Target, a tautomerase family protein from Gammaproteobacteria: MPLIQVNLLSKSPKFIQDLGDNLHQSLMKTWGIPVDDRFHIFHQKQEHELKINPVIFGVNRSKDVILLHITSTPRSRKMKLDFYQDLTERLEQNMNIRPQDIFISIIENTQEDWSFGNGKAQLLTN

Starting antibody Fv: VH: QVQLQESGPGLVAPSQSLSITCTVSGFSLKKRFVNWVRQPPGKGLEWLGMIRTRGSTDYNSALKSRLSISKDNSKSQVFLKMNSLHTDDTARYYCARGGFNSSLYWGQGTTLTVSS VL: DIVLTQSPASLSASVGETVTITCRASGNVNTFLAWYQQKQGKSPQLLVYYASKLADGVPSRFSGSGSGTQYSLKINSLQPDDFGSYYCQHNYNDPKTFGGGTKLEIK

A model of the two together, with the target as the first chain:
Amino acid sequence: MPLIQVNLLSKSPKFIQDLGDNLHQSLMKTWGIPVDDRFHIFHQKQEHELKINPVIFGVNRSKDVILLHITSTPRSRKMKLDFYQDLTERLEQNMNIRPQDIFISIIENTQEDWSFGNGKAQLLTN
Amino acid sequence: QVQLQESGPGLVAPSQSLSITCTVSGFSLKKRFVNWVRQPPGKGLEWLGMIRTRGSTDYNSALKSRLSISKDNSKSQVFLKMNSLHTDDTARYYCARGGFNSSLYWGQGTTLTVSS
Amino acid sequence: DIVLTQSPASLSASVGETVTITCRASGNVNTFLAWYQQKQGKSPQLLVYYASKLADGVPSRFSGSGSGTQYSLKINSLQPDDFGSYYCQHNYNDPKTFGGGTKLEIK
Repeated sequence: MPLIQVNLLSKSPKFIQDLGDNLHQSLMKTWGIPVDDRFHIFHQKQEHELKINPVIFGVNRSKDVILLHITSTPRSRKMKLDFYQDLTERLEQNMNIRPQDIFISIIENTQEDWSFGNGKAQLLTN
Repeated sequence: QVQLQESGPGLVAPSQSLSITCTVSGFSLKKRFVNWVRQPPGKGLEWLGMIRTRGSTDYNSALKSRLSISKDNSKSQVFLKMNSLHTDDTARYYCARGGFNSSLYWGQGTTLTVSS
Repeated sequence: DIVLTQSPASLSASVGETVTITCRASGNVNTFLAWYQQKQGKSPQLLVYYASKLADGVPSRFSGSGSGTQYSLKINSLQPDDFGSYYCQHNYNDPKTFGGGTKLEIK
């Protein structure tokens, strides 16, 4: 159910596949989402299209920053903090991605804000 | 090249404390988790706990009051401490390199016997 | 705590046969399930993780499957080197419990 939009500089198809797999595993672990609940969009940008402040709160980012915009129904504070920690550790171990290059922003919405097709809000129950 | 080696006291009396050291090589404790697992003679595997890259720990709930796991990244060592030993703690004790995929590398294990 | 129940506890089979070992979880482990092989007197060795992914160097005659609470390890065309004990373990939450084990014997 979480919709995840990833903005990054262009990478190989294998990099994108590995990134998506690690992202999904992290959400399965920390948010308990089902294995089939994968909704990922990878926006591969040119350098002039991805302008992120290289330093904020003492965090130094490289050009290889990966920006995650996540839209989801509400998750607890603990679930979000666990996700940030799990994902950054996972990407560092499995892909050598620096934790400083992982930028995450979550926007919460409600069940009526989702239509998965056919003009219906499928998350609303009778 | 990845190696883990456990060393411990071998024989300990009941009510005493255990300290086992896991010495690792071929990887950094800053980048990999370490798990502790034990196996009583003729029995199955029991997970004891783990230490994460940033030093946080998780423990088997049944043993949590008696367990402590710590590490020294600079010495490439992980420490398992267990208090208030009794004969049911007799087992082979393993450390294993963990990660998000499971424990791929295991030490040879060290045997602890708790006997008066 | 999530309890893993392995079945069968022991199994006899001949070289060349296909066997299946099952692991049932008392709660959803969401595919965070691994299989280990342990030969007599040796440390465990990882076979399968994430329910179905083979560890490096593991022969393709091993396969894992399952989701939710039901998981299986299948060994096609048993070889002499495959005899020993097999354990499932989950890594979904704490404690990361093991199953009780399955002893696979020749004959």

All structures and outcomes below were computed, and none was tested experimentally.

## Step 1: H:T53S

H:T53, in CDR-H2, grazed target E89 and Q93 (H: and L: mark the antibody's heavy and light chains, target residues have no prefix, and each chain is numbered sequentially). Applied to this binder, H:T53S was predicted to be highly detrimental. No reliable pose emerged, and the faint original contacts did not explain the loss.

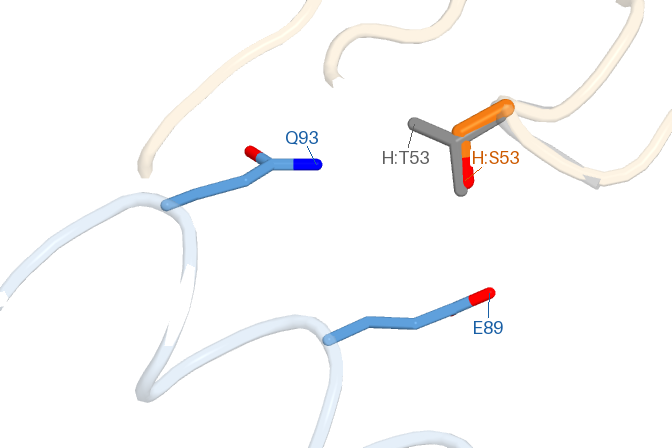
H:T53S overlaid on the earlier pose, with the old side chain gray, the new one orange, and target E89 and Q93 blue. Each close-up shows one of several predicted models, with close polar atoms joined by dashes; the text goes by what most predictions agree on, which may be fewer bonds.

## Step 2: H:G99N + L:N30K

H:G99 (CDR-H3) brushed Q93, while L:N30 (CDR-L1) hydrogen-bonded to the backbone of M28 and I33. The computed outcome was a major setback. The variant could not be placed confidently; lost backbone bonds or crowding at the former glycine may have been responsible.

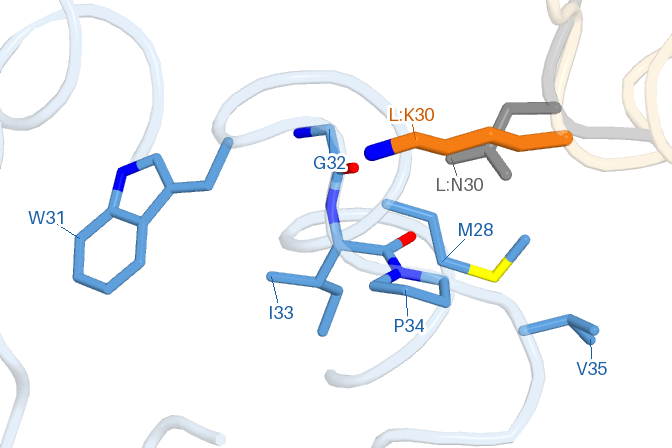
L:N30K overlaid on the earlier pose, near M28, G32 and I33.

## Step 3: H:F100L + L:N91L

H:F100 (CDR-H3) rested against E89 and R90, and L:N91 (CDR-L3) made a backbone hydrogen bond to K29. The model suggested that the pair left affinity far lower. Without a dependable pose, neither change could be singled out.

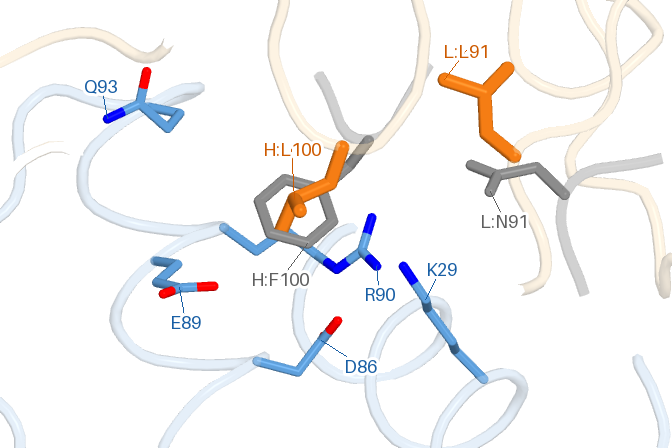
H:F100L + L:N91L with K29, E89 and R90.

## Step 4: H:F100M + L:F32N

H:F100 lay against E89 and R90, and L:F32 (CDR-L1) against M28 and K29. With both replaced, modelled binding dropped sharply. The binding geometry was uncertain, but removing two aromatic rings plausibly cost packing surface.

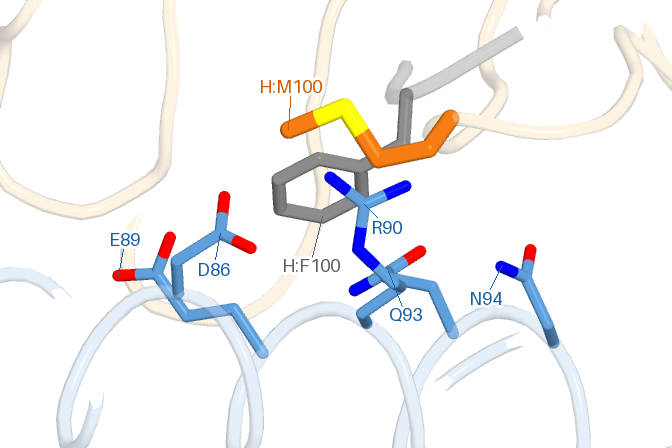
H:F100M with D86, E89, R90 and Q93.

## Step 5: L:F32L

Here the ring contacting M28 and K29 was replaced alone. The change severely compromised predicted affinity. No convincing pose was found, suggesting that leucine's hydrophobicity could not substitute for a broad, flat ring.

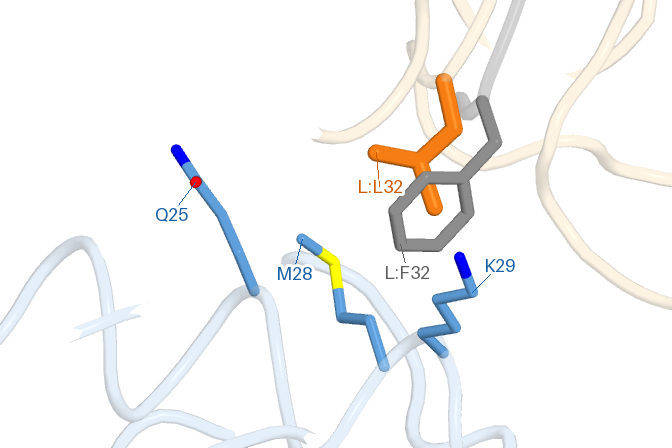
L:F32L with Q25, M28 and K29.

## Step 6: L:Y50K

L:Y50, in CDR-L2, leaned on Q25. Evaluating L:Y50K suggested poorer binding. The lysine variant had no trustworthy placement; a flexible, charged chain probably covered Q25 less well than tyrosine.

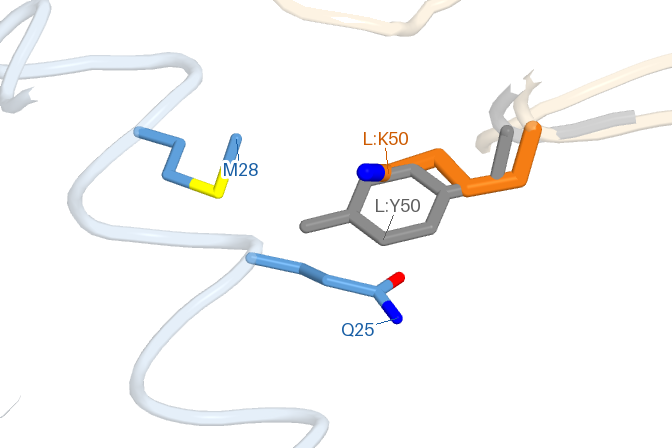
L:Y50K with Q25 and M28.

## Step 7: L:Y50H

The same tyrosine beside Q25 became histidine. This change was predicted to be detrimental, so the starting design remained the baseline. The pose was again unresolved; both replacements hinted that tyrosine's larger ring or its hydroxyl mattered.

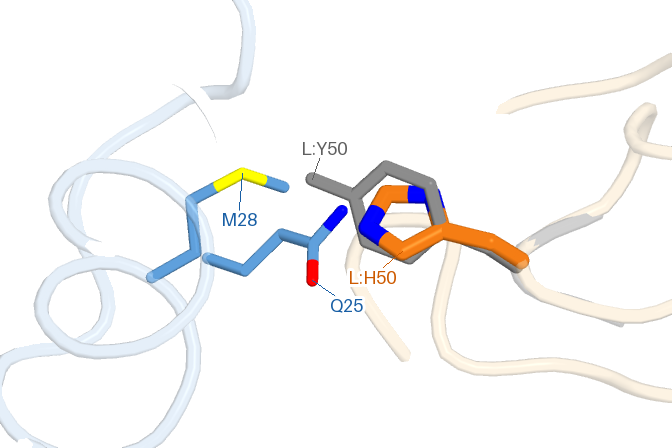
L:Y50H overlaid on the earlier pose, near Q25 and M28.

## Step 8: H:N101D

H:N101, in CDR-H3, made only glancing contact with N94. The prediction for H:N101D was an improvement, and it entered the baseline. Aspartate held no consistent target contact at this stage, so direct contacts did not explain the gain, although its negative charge may have complemented R90.

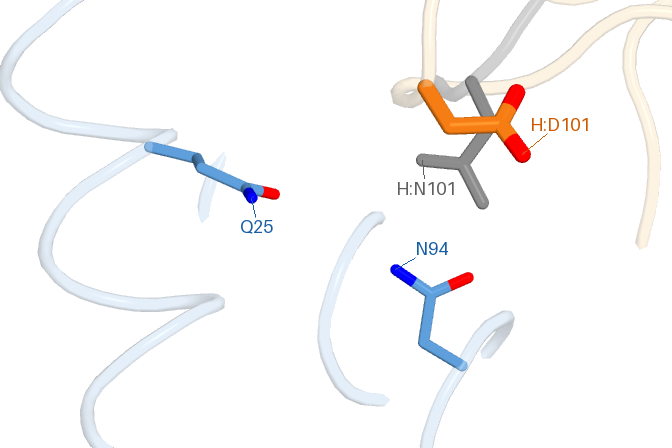
H:N101D with Q25 and N94.

## Step 9: L:F32E

Glutamate replaced the ring lying on M28 and K29. The model put affinity far below the baseline and gave no reliable pose. As with leucine, aromatic packing was presumably lost, and any attraction to K29 failed to compensate.

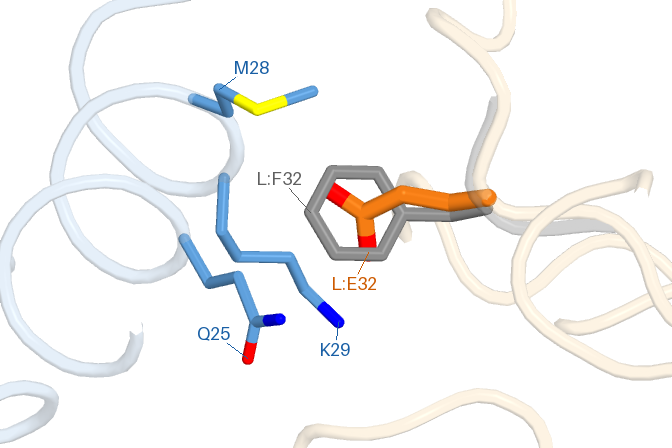
L:F32E overlaid on the earlier pose, near Q25, M28 and K29.

## Step 10: H:R32F + H:T53S

H:R32 (CDR-H1) sat against Q93, whereas H:T53 now had no persistent contact. With the two changes, modelled binding rose, and both were carried forward. H:F32 kept the Q93 contact, H:K31 gained packing there, and H:S53 brushed E89. The ring may have settled CDR-H1 against the target helix, but it was never introduced alone, and the earlier H:T53S result came from a different baseline.

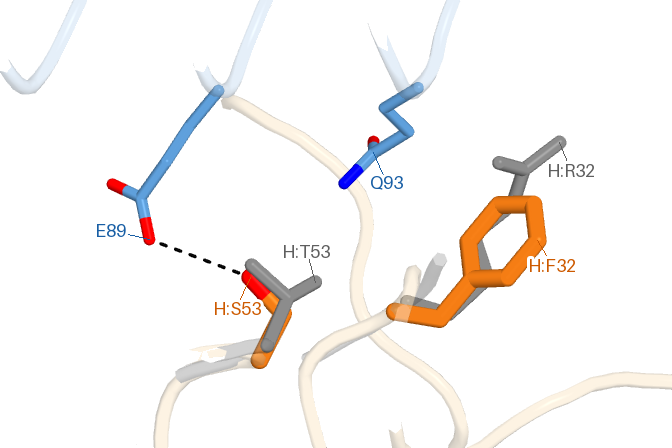
H:R32F + H:T53S with E89 and Q93.

## Step 11: L:N30L

L:N30 still hydrogen-bonded to the M28 and I33 backbone. The change to leucine compromised expected affinity. Leucine rested on G32 instead, a contact that apparently could not replace the amide's hydrogen bonds.

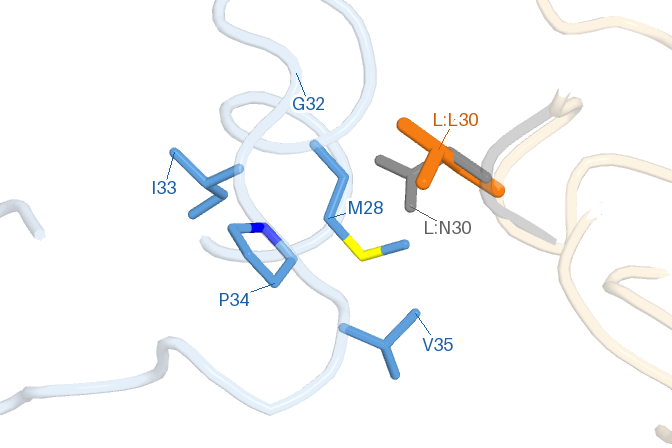
L:N30L with M28, G32 and I33.

## Step 12: H:R52K

H:R52, in CDR-H2, formed a salt bridge with E89. Calculations on H:R52K suggested essentially unchanged binding, and arginine stayed. Lysine made no lasting target contact, implying that the bridge contributed little.

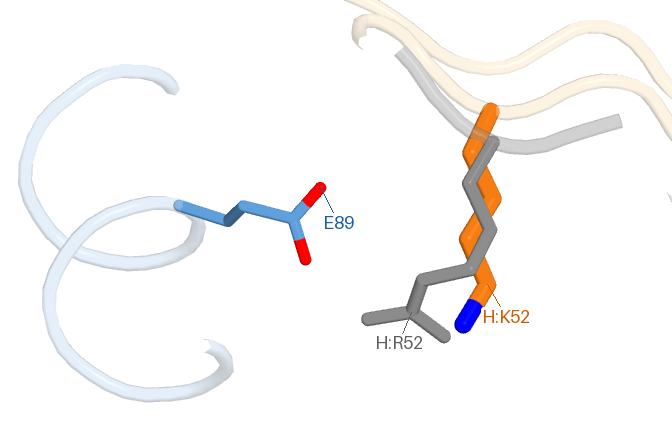
H:R52K with E89.

## Step 13: L:N30L + L:P95V

L:N30 bonded to the M28 and I33 backbone, while L:P95 (CDR-L3) had no regular target contact. Together the changes were predicted to be strongly detrimental. L:L30 touched M28, L:F32 reached Q25, and L:V95 remained uninvolved. The H:R52 bridge to E89 and an L:Y50 hydrogen bond to R90 disappeared, and L:K96 approached the like-charged K29. Since L:N30L alone cost less, losing proline may have disturbed the loop's shape.

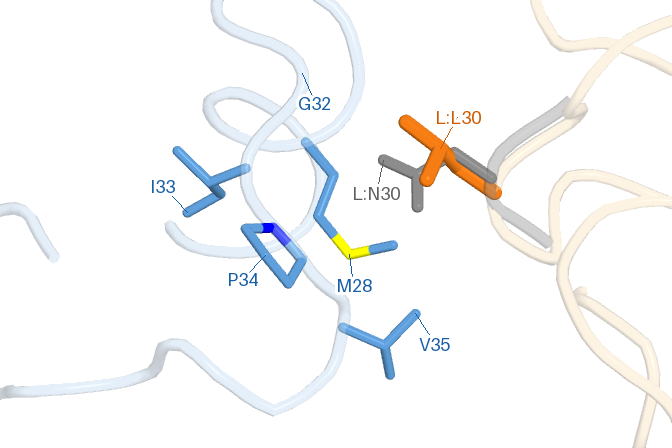
L:N30L with M28 and target residues G32 to V35.

## Step 14: H:F100H

H:F100 by now nestled among D86, E89, R90 and Q93. The computed result for H:F100H was an improvement, and it joined the baseline. Histidine retained packing with D86, E89 and R90, hydrogen-bonded to both acids, and made a backbone hydrogen bond to Q93. Elsewhere, L:F32 gained contact with Q25 and H:R54 lost contact with E89. A ring able to donate hydrogen bonds probably suited this charged surface.

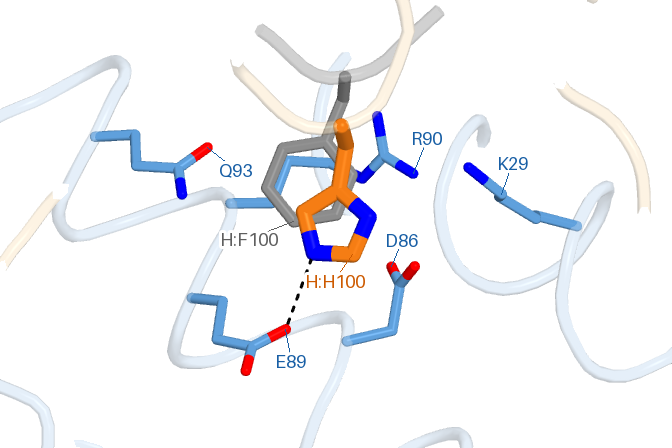
H:F100H with D86, E89, R90 and Q93.

## Step 15: H:F33L

H:F33, in CDR-H1, covered E89 and Q93. The model suggested that H:F33L left affinity lower. Leucine made no stable contact, and hydrogen bonds were lost between H:K31 and Q93 and between H:H100 and both E89 and Q93. The ring may therefore have helped position its neighbours.

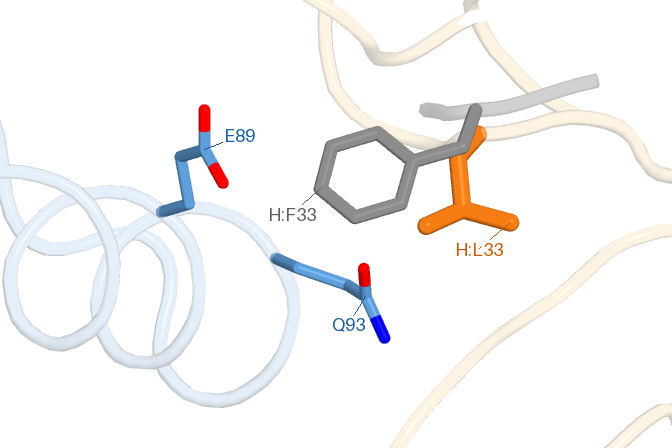
H:F33L with E89 and Q93.

## Step 16: H:F32L

H:F32 lay against Q93. With leucine there, modelled binding fell steeply. Leucine still touched Q93, and only the H:K31 packing on that residue was lost, which scarcely explained so large a drop. A flat group, which phenylalanine and arginine share, may have fitted better.

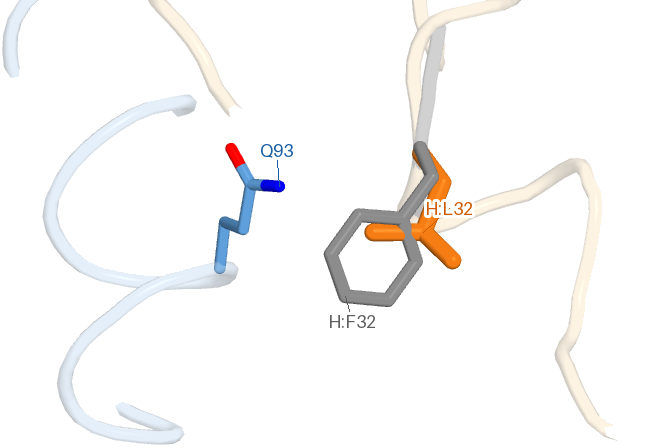
H:F32L with Q93.

## Step 17: H:K31R

H:K31 (CDR-H1) ran along E92 and Q93, with a backbone hydrogen bond to Q93 and another hydrogen bond to N96. H:K31R left predicted affinity about level and was not adopted. Arginine contacted all three and bonded to the E92 and Q93 backbone, while H:R54 gained a hydrogen bond to Q85. Either long, basic side chain seemed adequate.

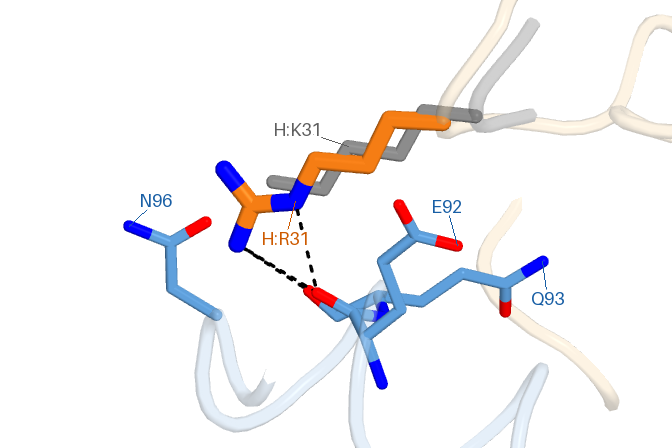
H:K31R with E92, Q93 and N96.

## Final design and target preferences

The best design carried H:R32F + H:T53S + H:F100H + H:N101D. It was predicted to bind far better than the start, with moderate confidence in its interface.

Final sequence: VH: QVQLQESGPGLVAPSQSLSITCTVSGFSLKKFFVNWVRQPPGKGLEWLGMIRSRGSTDYNSALKSRLSISKDNSKSQVFLKMNSLHTDDTARYYCARGGHDSSLYWGQGTTLTVSS VL: DIVLTQSPASLSASVGETVTITCRASGNVNTFLAWYQQKQGKSPQLLVYYASKLADGVPSRFSGSGSGTQYSLKINSLQPDDFGSYYCQHNYNDPKTFGGGTKLEIK

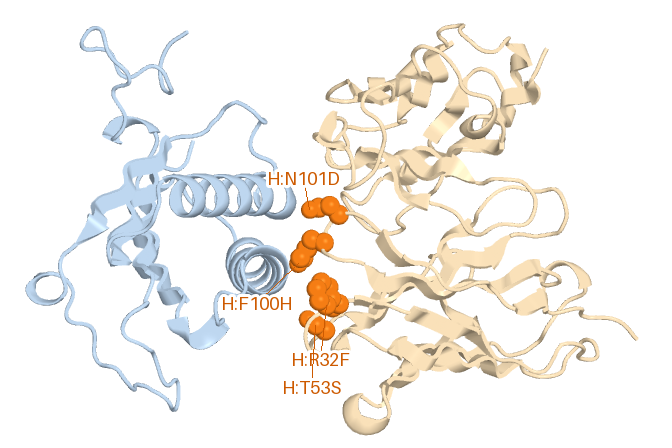
The final complex, with the target pale blue, the binder pale orange, and side chains that differ from the start as orange spheres.

The predictions favored a binder that engaged two target patches. On the helix spanning D86 to Q93, they preferred phenylalanine at H:32 and H:33, and a hydrogen-bonding histidine at H:100. They also favored aspartate at H:101, which formed a salt bridge with R90 in the final model. Lysine and arginine served about equally at H:31 and H:52.

On the patch from Q25 to I33, they favored asparagine at L:30 for bonding to the target backbone, phenylalanine at L:32 over M28 and K29, and tyrosine at L:50 to reach Q25 and R90.

They argued against leucine at H:32, H:33, L:30 or L:32, even where some contact survived, and against trading the light-chain rings for charged or smaller side chains. L:P95 also appeared worth keeping, although it made no sustained contact with the target.